Client: What is the target, and where is the site?

Consultant: It is a RelE/ParE family toxin from a type II toxin-antitoxin system of Capnocytophaga canimorsus. The site is mostly helical, with a neighboring strand, and mixes hydrophobic and charged side chains.

Client: The binder is a nanobody, and I number both chains sequentially, without an antibody scheme.

Target: MSRLVVWTRIAENELYNSLDYWMKHNKSSVYSNKVFSSVQANLKLLIKNPYLGSPFRYAGVRRFTIMKRFSLYYYFDDDYLYIVHFWDNSRDLENF

Starting nanobody: QVQLVESGGGSVQAGGSLRLSCAASGSVSSFFVMGWFRQAPGKEREGVAALPVRYGETYYANSVKGRFTVSLDNAKNTVYLQMNSLKPEDTALYYCAASTRLAGFESFRSVVDYWGQGTQVTVSA

How does it sit?

Consultant: Every structure and outcome here is computed, and none is measured. Binder F32 in CDR1 rests on target E12 and Y16. CDR2 lies against the helices around target Y16, D20 and F36, while CDR3 reaches target L4, W7, R9 and E12.

Client: What happens with R54K and Y55L in CDR2?

Consultant: The variant ranks far worse. Binder R54 forms a salt bridge with target D20, while Y55 hydrogen-bonds to D20 and lies against target Y16, L19, M23, S32 and F36. The variant has no reliable pose, and the two replacements' effects cannot be separated.

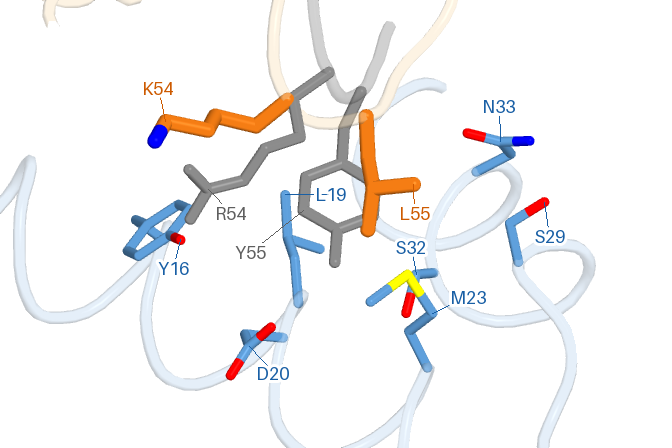
R54K and Y55L near target Y16, L19 and D20, with old side chains gray, new ones orange and target residues blue. Only one of the repeated predictions is pictured each time, with dashes for its possible hydrogen bonds; the text follows the consensus of the predictions, so the two can differ.

Client: And R54S alone?

Consultant: Computed binding goes down, and the pose becomes uncertain. Serine is short and neutral, so it probably replaces neither arginine's salt bridge to target D20 nor its contact with Y16.

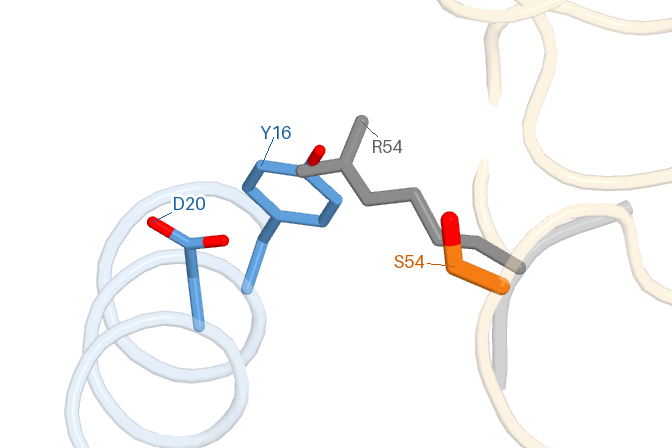
R54S beside target Y16 and D20.

Client: What about Y55I?

Consultant: It is much less likely to bind, by the model, and has no dependable placement. Isoleucine is hydrophobic, but lacks the broad ring and hydroxyl that seem to let tyrosine cover this patch while bonding to target D20.

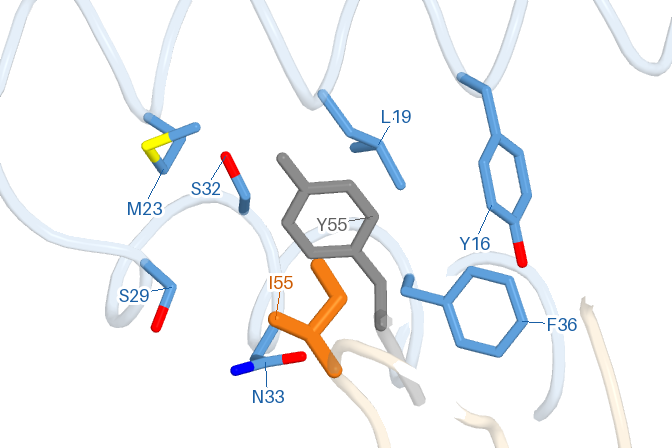
Y55I, overlaid on the earlier pose, near target Y16, L19, M23 and F36.

Client: In CDR3, how does R101W fare?

Consultant: Far worse in the ranking, with no settled pose. Binder R101 hydrogen-bonds to the backbone of target W7 and forms a salt bridge with E12, despite the like charge of target R9 nearby. Tryptophan drops the charge and adds rigid bulk, and either could matter.

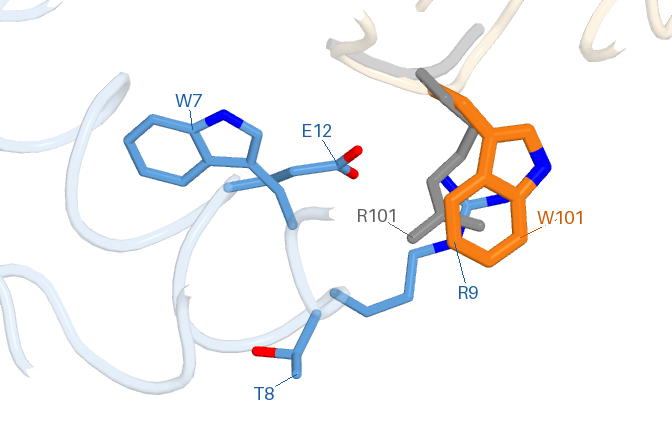
R101W near target W7, R9 and E12.

Client: Suppose Y55F comes with S107D.

Consultant: That ranks worse, and its placement is unclear. Phenylalanine keeps the ring but lacks the hydroxyl for target D20, while aspartate puts a charge where binder S107 touches target L4. Either might be responsible.

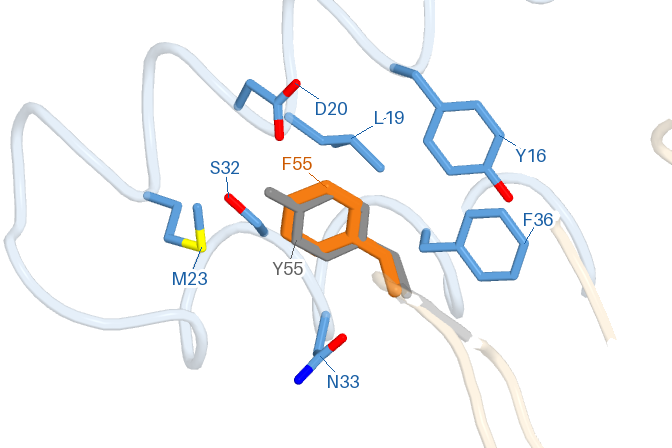
Y55F among target Y16, L19, D20 and F36.

Client: What do R54G and T100Y do?

Consultant: Computed binding drops sharply, leaving no trustworthy pose. Glycine removes the side chain that pairs with target D20, and tyrosine adds bulk where binder T100 hydrogen-bonds to target R9.

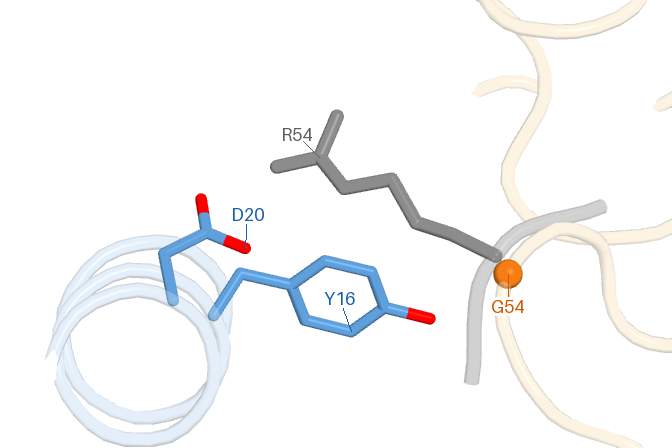
R54G, overlaid on the earlier pose, near target Y16 and D20.

Client: And G56D with Y59D?

Consultant: The pair ranks far worse and cannot be placed reliably. The backbone of binder G56 hydrogen-bonds to target N33, whereas Y59 only grazes target K44. A side chain at 56 might crowd that close approach, but this variant does not isolate it.

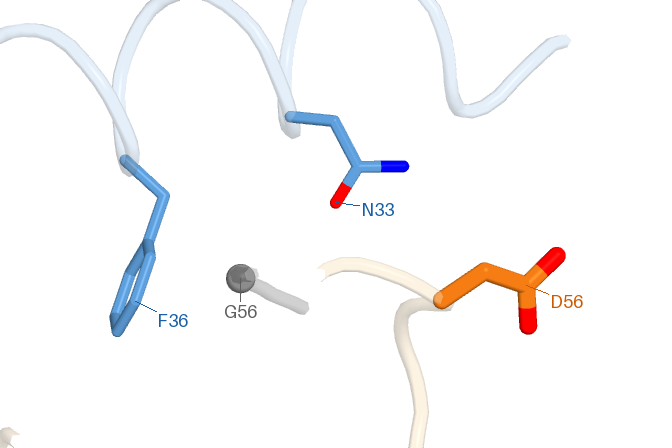
G56D, overlaid on the earlier pose, near target N33 and F36.

Client: How about R101F and L102P?

Consultant: By the model, binding is much less likely, and no clear pose emerges. Binder L102 nestles among target W7, E12, Y16 and F36, with a backbone hydrogen bond to E12. Proline constrains the loop, while phenylalanine gives up arginine's polar contacts. The working design is still the starting one.

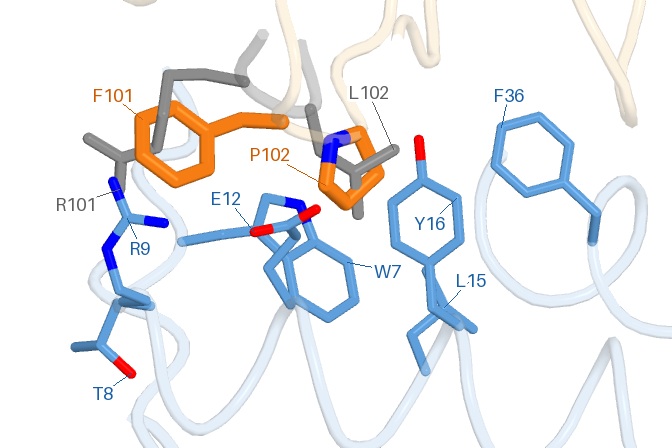
R101F and L102P near target W7, E12, Y16 and F36.

Client: What comes of F32R with S107G?

Consultant: This ranks better and becomes the working design. Like phenylalanine, binder R32 rests on target E12 and Y16, but it adds a salt bridge to E12 and a hydrogen bond to N13, although target R9 is close. G107 gives up steady contact with target L4, and binder R54 leaves Y16. The new polar bonds plausibly explain the gain, though both replacements come together.

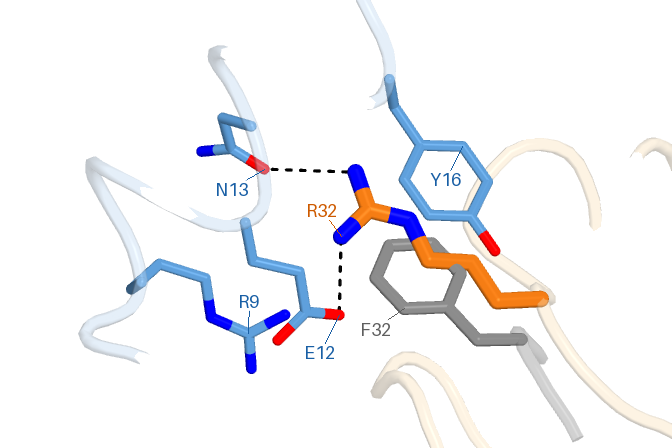
F32R beside target R9, E12, N13 and Y16.

Client: And G104L in CDR3?

Consultant: Computed binding goes up, so it is carried forward. Glycine has no lasting target contact, whereas leucine reaches target V5, Q40, L43, K44 and I47, apparently filling a largely hydrophobic patch. Elsewhere, binder P52 meets target F36 and R54 regains Y16, while R32 loses its bond to N13.

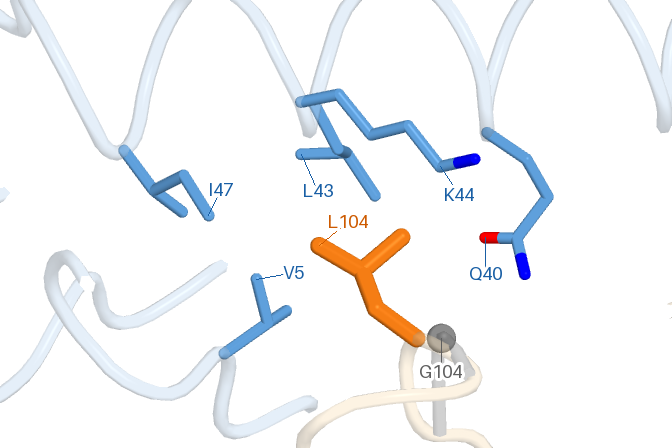
G104L near target V5, Q40, L43, K44 and I47, with the old binder overlaid on the new pose.

Client: What about R54K with L102F?

Consultant: They rank worse than the working design. Binder K54 keeps the salt bridge to target D20 but leaves Y16. F102 picks up target L15 and loses W7, while binder L104 slips off target L43. The larger ring may shift the loop, though lysine could also contribute.

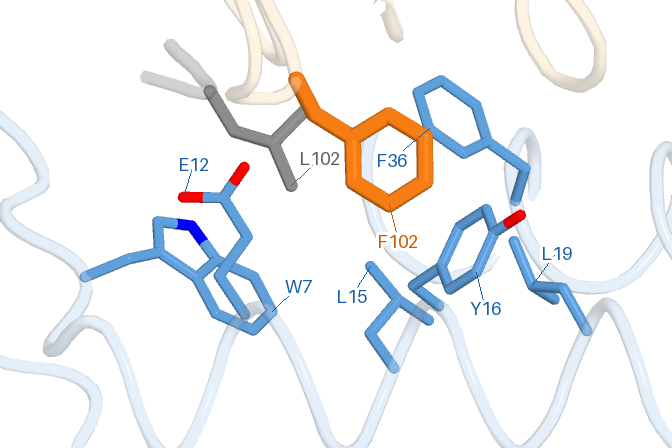
L102F among target W7, L15, Y16 and F36.

Client: How does R32Q compare?

Consultant: Computed binding falls steeply. Both side chains lie on target Y16, and binder Y55 merely loses target S29, so the contacts hardly explain the size. Losing positive charge near target E12 may matter, although that salt bridge is not steady in the current working design.

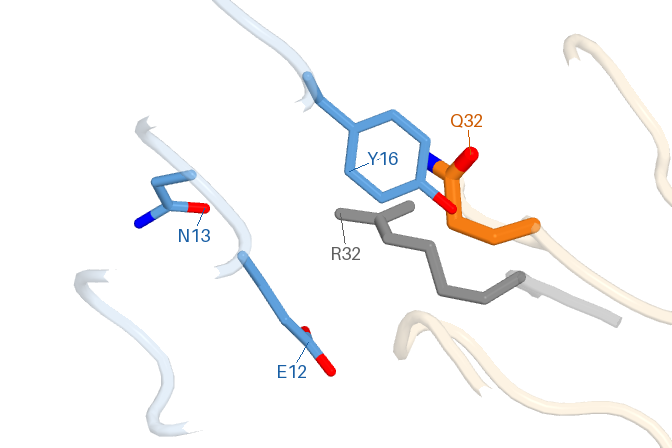
R32Q near target E12, N13 and Y16.

Client: And T100S?

Consultant: It is less likely to bind, by the model. Both residues make the same backbone hydrogen bond to target R9, so the contacts give no reason. Perhaps threonine's branching steadies the loop.

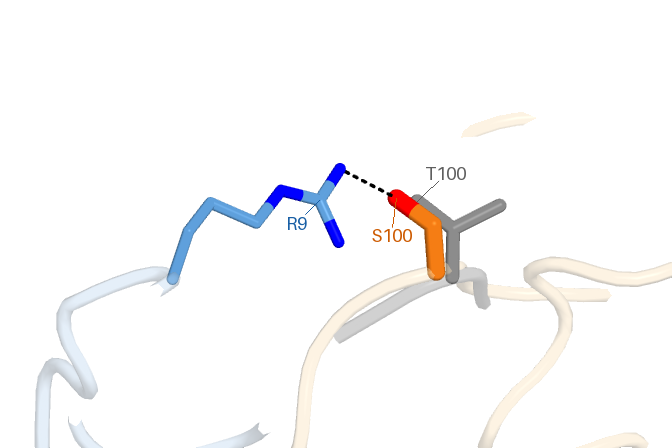
T100S beside target R9.

Client: What happens with Y55A and R101Y?

Consultant: The variant ranks far worse, without a credible pose. Alanine strips away the ring lying on target Y16, L19 and M23, and tyrosine at 101 cannot form arginine's salt bridge with target E12.

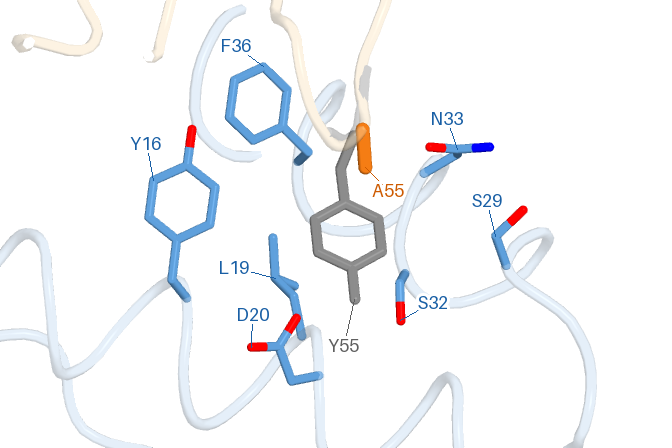
Y55A, overlaid on the earlier pose, near target Y16, L19 and D20.

Client: And L102P with L104F?

Consultant: Computed binding goes down. Binder P102 keeps target E12 and Y16, but loses W7, F36 and the backbone hydrogen bond, which proline cannot donate. F104 leaves target V5, K44 and I47 for W7, F36 and V39, so it seems to trade one patch for another. Neither replacement is kept.

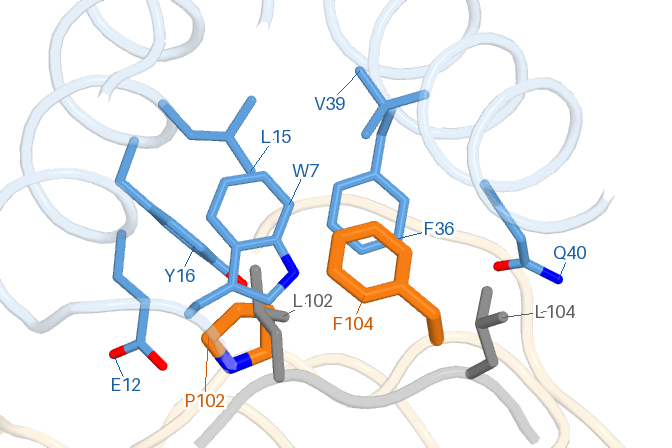
L102P and L104F near target W7, E12, F36 and V39.

Client: How do E57N and G107D fare?

Consultant: Together they rank better, and both enter the working design. Binder E57 by now only brushes target S37, whereas N57 hydrogen-bonds to it. D107 rests against target L4, which glycine scarcely reaches, and binder F105 gains contact with target Q40. Either replacement could supply the benefit.

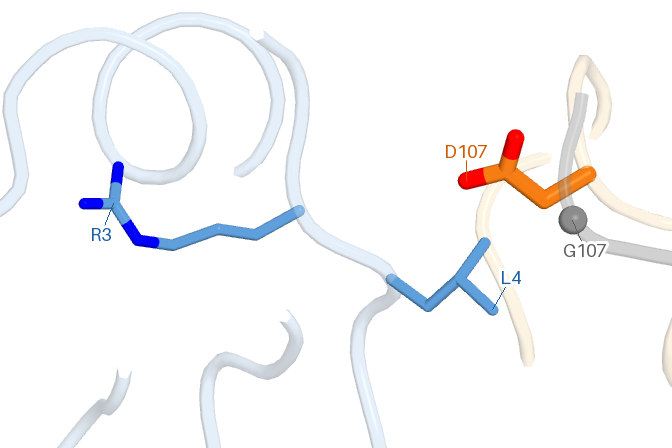
G107D near target R3 and L4.

Client: What does F105L do?

Consultant: It is much more likely to bind, by the model, and is kept. Binder F105 lies against target F36 and Q40, while L105 makes a backbone hydrogen bond to Q40. Binder S110 gains target L4, although Y55 loses F36, N57 loses S37 and L102 loses Y16. The smaller side chain may let CDR3 settle better, but the contacts alone do not account for so large a gain.

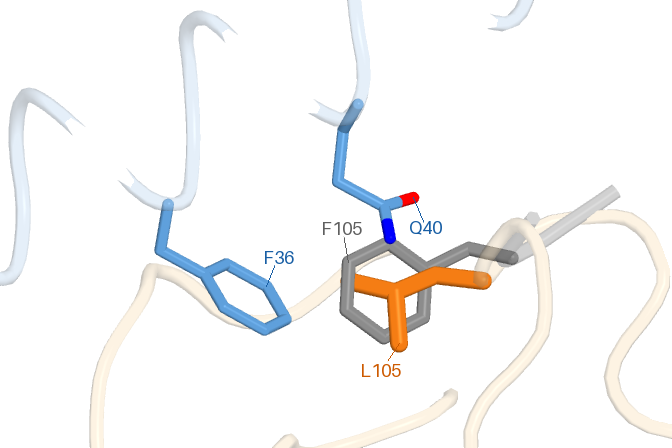
F105L beside target F36 and Q40.

Client: Which design is best overall?

Consultant: That one, which differs from the start by F32R, E57N, G104L, F105L and S107D. It ranks far better than the start, with a confidently predicted interface.

Final nanobody: QVQLVESGGGSVQAGGSLRLSCAASGSVSSFRVMGWFRQAPGKEREGVAALPVRYGNTYYANSVKGRFTVSLDNAKNTVYLQMNSLKPEDTALYYCAASTRLALLEDFRSVVDYWGQGTQVTVSA

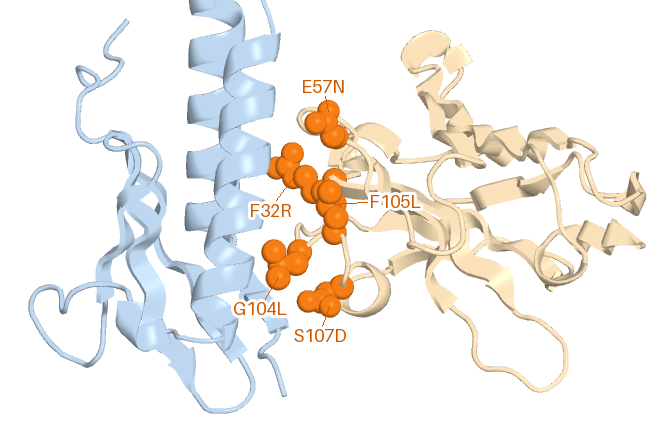
The final complex, with the target pale blue, the binder pale orange and the changed side chains as orange spheres.

Client: So what does this target want from a binder?

Consultant: The predictions favor positive side chains facing its acidic residues: binder R32 at target E12 and R54 at D20. They also favor R101, which bonds to the backbone of target W7. Binder Y55 offers a ring for the patch around target Y16, L19 and M23, plus a hydroxyl for D20, while G56 brings its backbone to target N33.

In CDR3, they favor leucines: L102 against target W7 and F36, L104 against V5 and L43, and L105 with its backbone bonded to Q40. In the final model, binder A103 also bonds to Q40, E106 pairs with target K44, and D107 and S110 cover target L4.

On the binder, the predictions argue against glutamine at 32, serine at 54 or 100, isoleucine at 55, tryptophan at 101 and phenylalanine at 105. Proline at 102, rings at 102 or 104, and aspartate at 56 also look unpromising, but appear only alongside other replacements, so that evidence is weaker.